A minibinder against a flavin reductase family protein from Actinomyces

The starting design was a 91-residue minibinder that sat with its third helix against a flavin reductase family protein from an unclassified Actinomyces. All structures and effects described here rest on computational prediction, not measurement.

Target: MAISNSKTRTNVRLLRDALANFATGVTVVAYDHDGAPAGITVSSFTSVSLDPALVLVNLQKDSRAATNMDGKHFTINVLANDQLPLAMQFAGGGEQDVVVQWDHSGTAPRLADAHAYYTCRPWATYDGGDHLIVVGEVIDYHSDDESDPLVFHQSRFKEIC

Starting binder: MEKAIEYLKNRYPSRYESVDIEPLEDEEEPKEEAREVLEEMKEEGIEDEDELAYFLDSIHFELINTGSAKESMIYMIYNAALALKYLEEKQ

Backbone model:
Amino acid sequence: MAISNSKTRTNVRLLRDALANFATGVTVVAYDHDGAPAGITVSSFTSVSLDPALVLVNLQKDSRAATNMDGKHFTINVLANDQLPLAMQFAGGGEQDVVVQWDHSGTAPRLADAHAYYTCRPWATYDGGDHLIVVGEVIDYHSDDESDPLVFHQSRFKEIC
Amino acid sequence: MEKAIEYLKNRYPSRYESVDIEPLEDEEEPKEEAREVLEEMKEEGIEDEDELAYFLDSIHFELINTGSAKESMIYMIYNAALALKYLEEKQ
């Protein structure tokens, strides 16, 4: 008996709610900025191709990441279900006692304990309206089969279970 | 409104650090959405500061995935304003 009064919702909110039904993982896209690691949390990850090995994320055009990642290698870190504090840290946060454990052994920084990571060289960017579609070619990757992913669905953080 | 901006600066400092100079637009659409979000908050029985924080975190993340940074900030300011006012009135 779900929806009692959809007439009060704006057209943008109706579409946003409809789009939120597509369950996703949560990623932190990490890159180097002026010698220090930086990151941005997005749920817009998609695999694109295996030959060549391509993935994409969508970044807000007016974000610092959209500007500062240009032309750089980056790592897409798939977050584990116990990494919600890291998700918020890179969604603009900074008030919690979150200590980020960085790994610098590759061509871009990455999170030490992610559920999976994909390190990419830049491949292409495309106009996506209010976002940039950023395509990367995967040059290194890893997955941890002992953890479960953090999930985002219907505007809520959830777990597989 | 000022309490909402202060809350967001404390919780999301790297996103809201420049908002004290940002003009707030008097747009009906963000206000209408914030009323709907408040009704969601009430339906979920959210009544304490920790529950409110996680609820607002979820809305924040949804907004930054689906709009421009400027629009996301405007919507979030109204969401926080109504939610914080509601929590204050419940105390």

From that helix, binder Phe61 lay in a largely hydrophobic target patch including Val42, Phe152 and Phe157. Glutamates on the second helix paired with target Arg13, Arg16 and Arg156, while an early binder loop lay along target Gly92 to Gly94.

The first mutant was N65Q, in the third helix, where binder Asn65 hydrogen-bonded to target Ser43 and, through its backbone, to His131. The prediction: a better binder, which became the current lead. Gln65 kept those bonds and also touched target Val42. Its extra methylene probably added packing while preserving the amide's polar contacts.

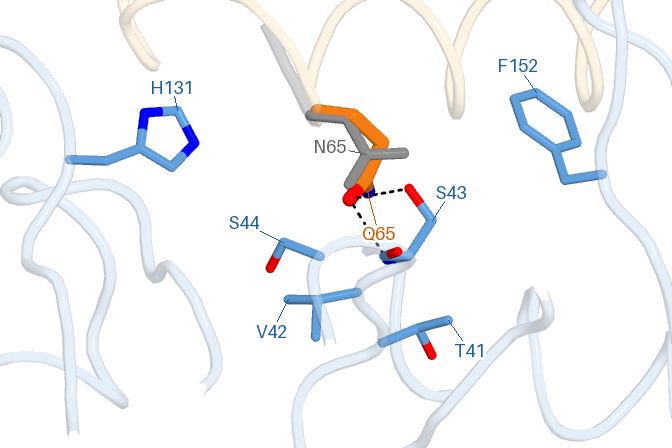
N65Q near target Val42, Ser43 and His131, with the old side chain gray, the new one orange and target residues blue. In every panel, a dashed line is a polar contact in that particular model; a bond that most other predictions lack is treated as absent in the text.

E62D+Q65N shortened two side chains on that helix. Binder Glu62 touched target Arg16, Phe152 and Ser155, and Gln65 reached Val42. With both swaps applied, binding was predicted to go down. Asp62 kept the same partners, but position 65 lost Val42 and binder Leu63 left Arg16. Undoing the earlier gain could explain this, so the effect of E62D itself remained unknown.

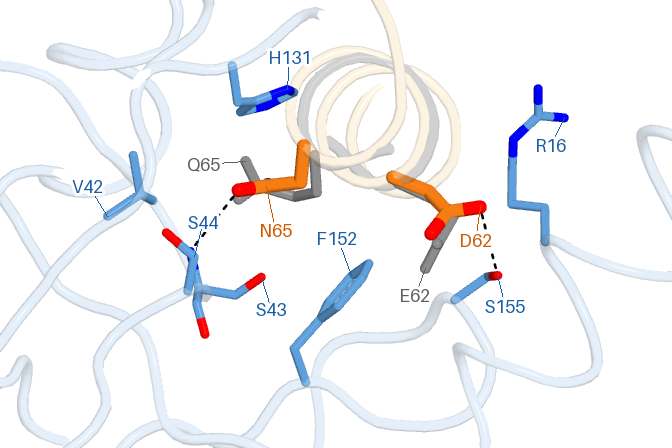
E62D+Q65N with target Arg16, Val42, Ser43, Phe152 and Ser155.

T66D replaced a third-helix threonine that rested against target Arg16 and hydrogen-bonded to it. The hold on the target was expected to weaken. Asp66 formed a salt bridge with Arg16, while elsewhere binder Ala69 gained a bond to target Asp62 and binder Arg15 lost one to Gln60. The new charge pair may not have repaid the cost of stripping water from a carboxylate.

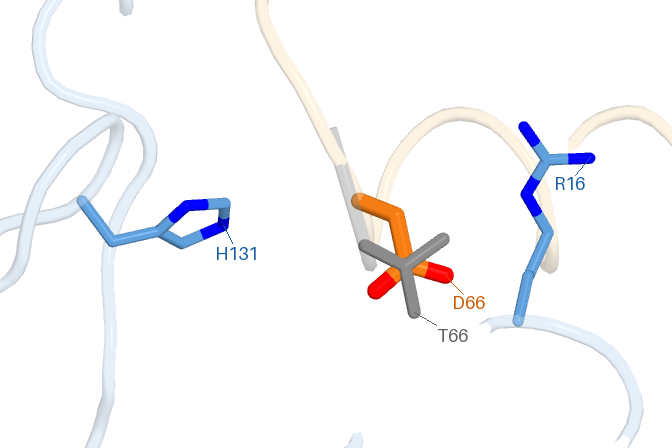
T66D beside target Arg16 and His131.

S58D changed a third-helix serine lying against target Arg156. The target was predicted to find this mutant a looser partner. Asp58 made a salt bridge with Arg156, but binder Glu40 lost its own bridge to that arginine, and binder Glu33 lost one to Arg13. In this setting, the added charge seemed to displace existing pairs.

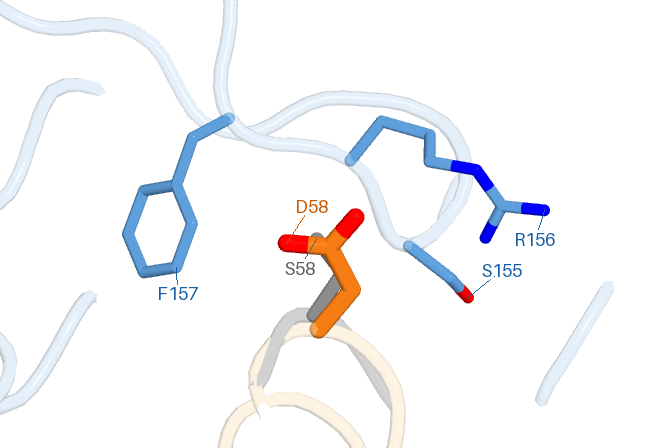
S58D beside target Ser155, Arg156 and Phe157.

Y75E, in the fourth helix, replaced a tyrosine that only grazed target Arg9. The current lead was computed to remain the better binder. Glu75 hardly reached target Arg16, and binder Glu33 lost its bridges to Arg13 and Arg16. Removing the ring or adding charge may have unsettled the binder's acidic face.

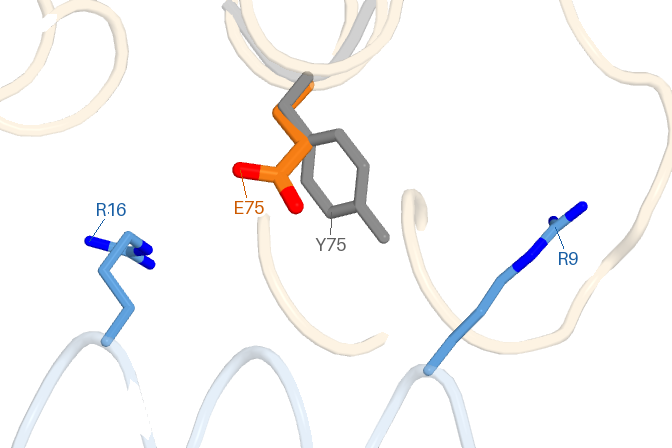
Y75E with target Arg9 and Arg16.

E40Y removed a second-helix glutamate that bridged target Arg13 and Arg156. The predicted result: a worse binder. Tyr40 merely brushed Arg156, and binder Glu33 also lost its bridge to Arg13. A neutral ring presumably could not replace a carboxylate between two positive charges.

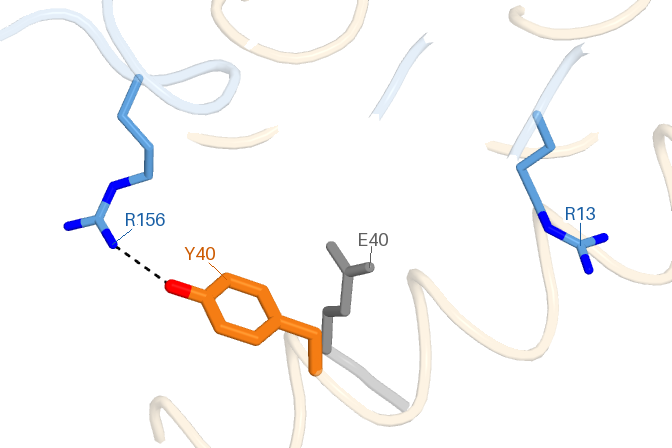
E40Y with target Arg13 and Arg156.

V37L enlarged a second-helix valine in marginal contact with target Arg13. Modelled binding went down. Leu37 found no lasting partner on the target, and contact with target Gly94 passed from binder Pro13 to Arg11. These small shifts did not explain the decline.

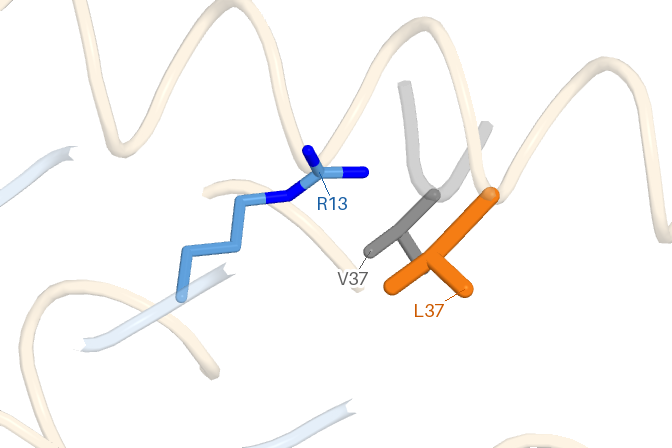
V37L near target Arg13.

R15Y altered the early loop, where binder Arg15 hydrogen-bonded to target Gln60. With this swap, the association was expected to strengthen, and the mutant became the current lead, carrying N65Q+R15Y. Tyr15 also bonded to Gln60, so the contacts offered no clear reason. One possibility was that a less flexible side chain made the bond at a lower entropic cost.

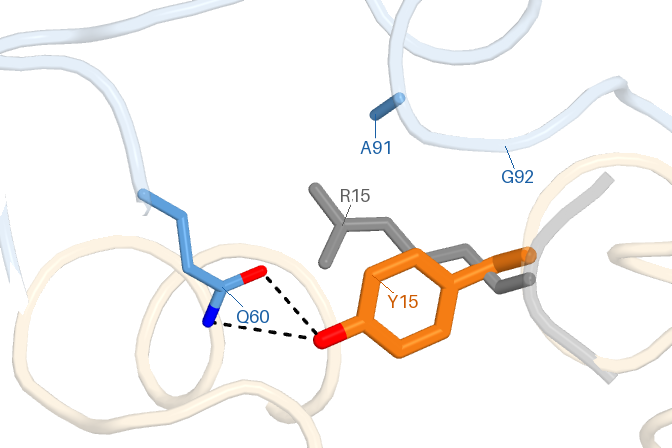
R15Y near target Gln60, Ala91 and Gly92.

A69E replaced a fourth-helix alanine resting on target Asp62. The target was predicted to find it an essentially unchanged partner, and the swap was not kept. Glu69 placed its negative charge near that of Asp62, perhaps tolerably because water screened the repulsion.

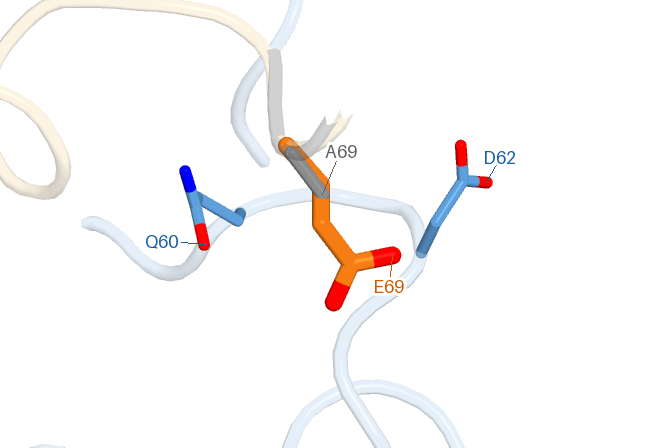
A69E near target Gln60 and Asp62.

D57L changed a third-helix aspartate that lay against target Met88. In the prediction, the current lead was by far the better binder. Leu57 kept Met88 and added Phe157, but binder Ser14 lost its backbone bond to target Gly92, and binder Ile64 came away from Ala91. The extra hydrophobic contact apparently came at the expense of the neighboring fit.

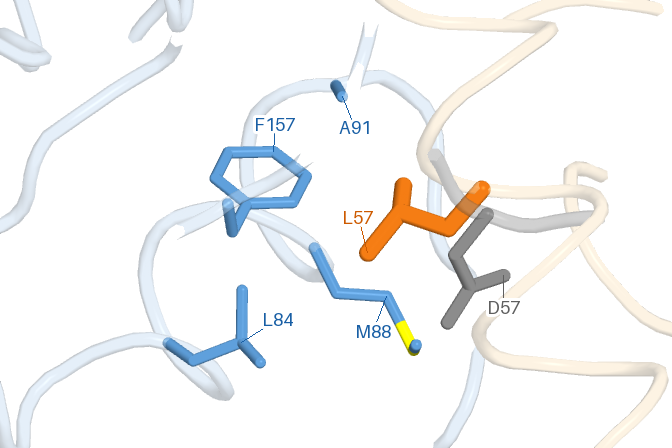
D57L among target Leu84, Met88, Ala91 and Phe157.

E29F replaced a second-helix glutamate that leaned on target Arg9. The computed verdict: a worse binder. Phe29 made no consistent target contact, and binder Glu33 lost its bridge to Arg16. An acid probably suited this arginine-rich region better than a ring with nothing to cover.

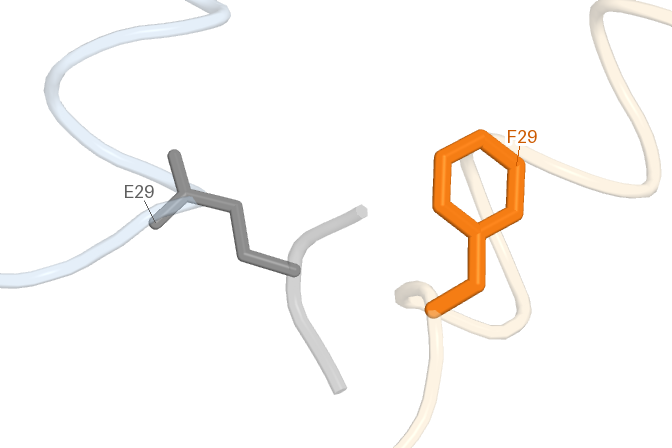
E29F, with the old binder laid onto the new pose and no target residue near enough to draw.

S58D+G67L paired a swap at binder Ser58, which touched target Arg156, with one at Gly67, a loop residue whose backbone bonded to target Gln60. Binding was predicted to go up, and both swaps joined the current lead. Asp58 touched Arg156 without a salt bridge, and Leu67 kept the backbone bond. Binder Glu62 gained a bridge to target Arg16, while binder Gln65 and Ala69 gained hydrogen bonds to target Thr41 and Asp62, respectively. Binder Tyr54 and Phe55 lost contacts, suggesting that the helix had settled differently. S58D alone had hurt an earlier lead, but G67L was never tried alone, so the credit belonged to the pair.

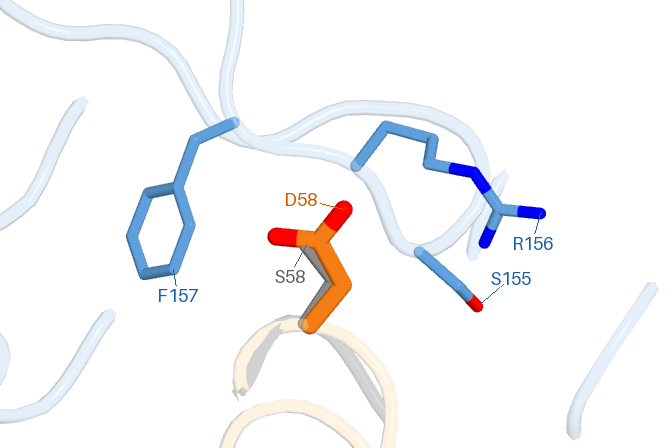
The S58D swap of S58D+G67L, beside target Ser155, Arg156 and Phe157.

T66Q returned to binder Thr66, which still rested on target Arg16. The strength of the interaction was expected to persist about unchanged, and threonine stayed. Gln66 hydrogen-bonded to both the side chain and backbone of Arg16. However, binder Glu62 traded its Arg16 bridge for a bond to Ser155, and binder Gln65 lost a bond to Ser43. As with aspartate here, local gains seemed to be offset elsewhere.

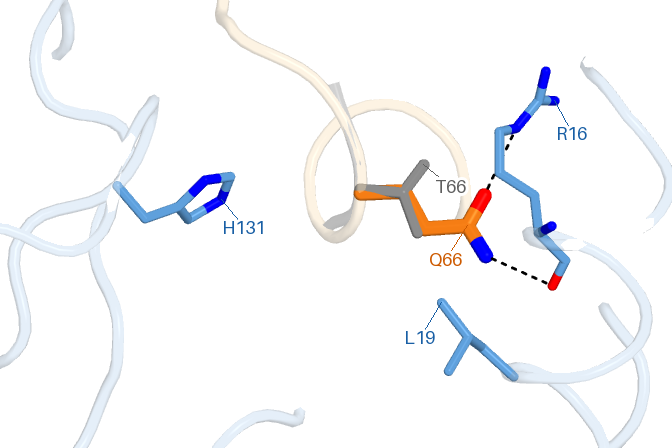
T66Q near target Arg16, Leu19 and His131.

I64F replaced a third-helix isoleucine that touched target Ala91 and bonded through its backbone to Gln60. The target was predicted to find this a far looser partner. Phe64 kept both contacts, but binder Pro13, Ser14 and Tyr15 lost theirs with target Gly94, Arg64 and Gln60, respectively. The bulkier ring probably pushed the early loop out of place.

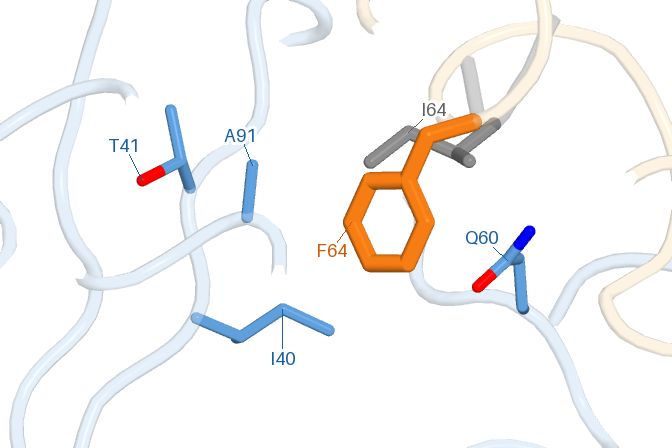
I64F among target Ile40, Thr41, Gln60 and Ala91.

S14V+S68E changed two loop serines. Binder Ser14 made backbone bonds to target Arg64 and Gly92, while Ser68 only skimmed target Gln60, Asp62 and Asp130. The current lead remained the better predicted binder by a wide margin. Val14 still touched Gly92 but lost both bonds, and Glu68 pressed against the like-charged Asp130. Loop distortion, repulsion or both could have been responsible.

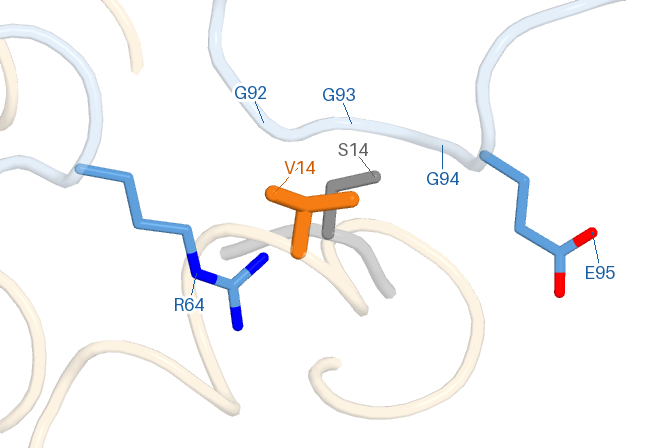
The S14V swap of S14V+S68E, near target Arg64 and Gly92 to Glu95.

Q65L removed the binder glutamine that hydrogen-bonded to target Thr41, Ser43 and His131 and touched Val42. The prediction: a far worse binder. Leu65 lay against Val42, Ser43 and Phe152 but made none of those bonds, and binder Phe61 lost contact with Val42 and Ser43. Taken with the asparagine comparison, this suggested that the site needed both reach and a polar tip.

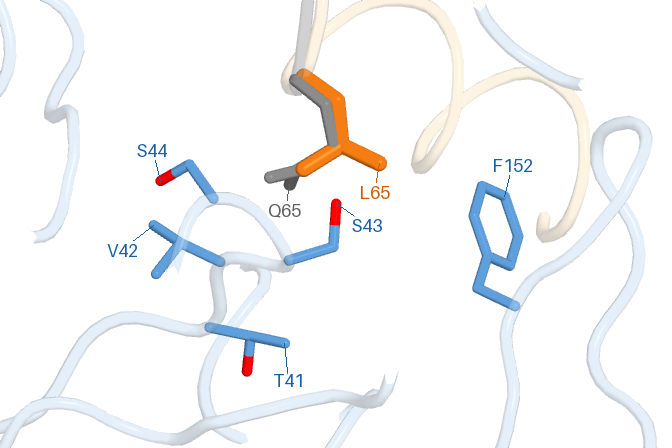
Q65L among target Thr41, Val42, Ser43 and Phe152.

The best design overall carried R15Y+S58D+N65Q+G67L. It was predicted to bind far better than the starting design, with a confidently modelled interface.

Final binder: MEKAIEYLKNRYPSYYESVDIEPLEDEEEPKEEAREVLEEMKEEGIEDEDELAYFLDDIHFELIQTLSAKESMIYMIYNAALALKYLEEKQ

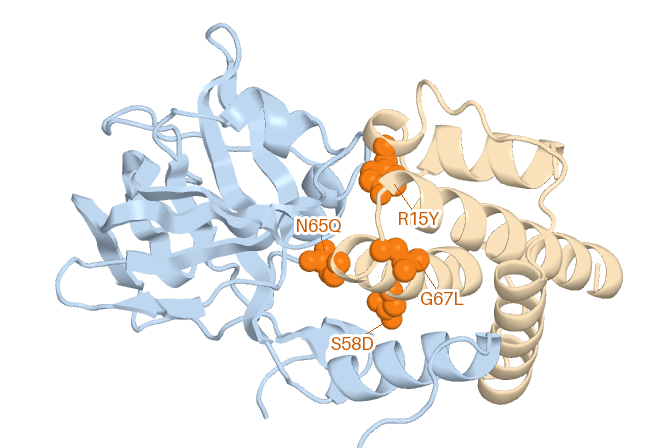
The final complex, with the target pale blue, the binder pale orange and side chains that differ from the start as orange spheres.

The predictions favored a binder anchored by its third helix, with aromatic Phe61, never itself varied, on the target's hydrophobic patch and glutamine at 65 bonding to target Thr41 and Ser43. Nearby, they preferred aspartate to leucine at binder position 57 and isoleucine to phenylalanine at 64, and they favored Asp58 together with Leu67. In the binder's early loop they favored Tyr15 and designs that preserved the backbone bonds of Ser14. Binder glutamates at 33, 36, 40, 44 and 62 complemented the target's arginines. The changes to avoid, by these predictions, were aromatic replacements for the acids at 29 and 40, leucine at 65, bulk that disturbed the early loop, and new charges that cost more in existing contacts than they added.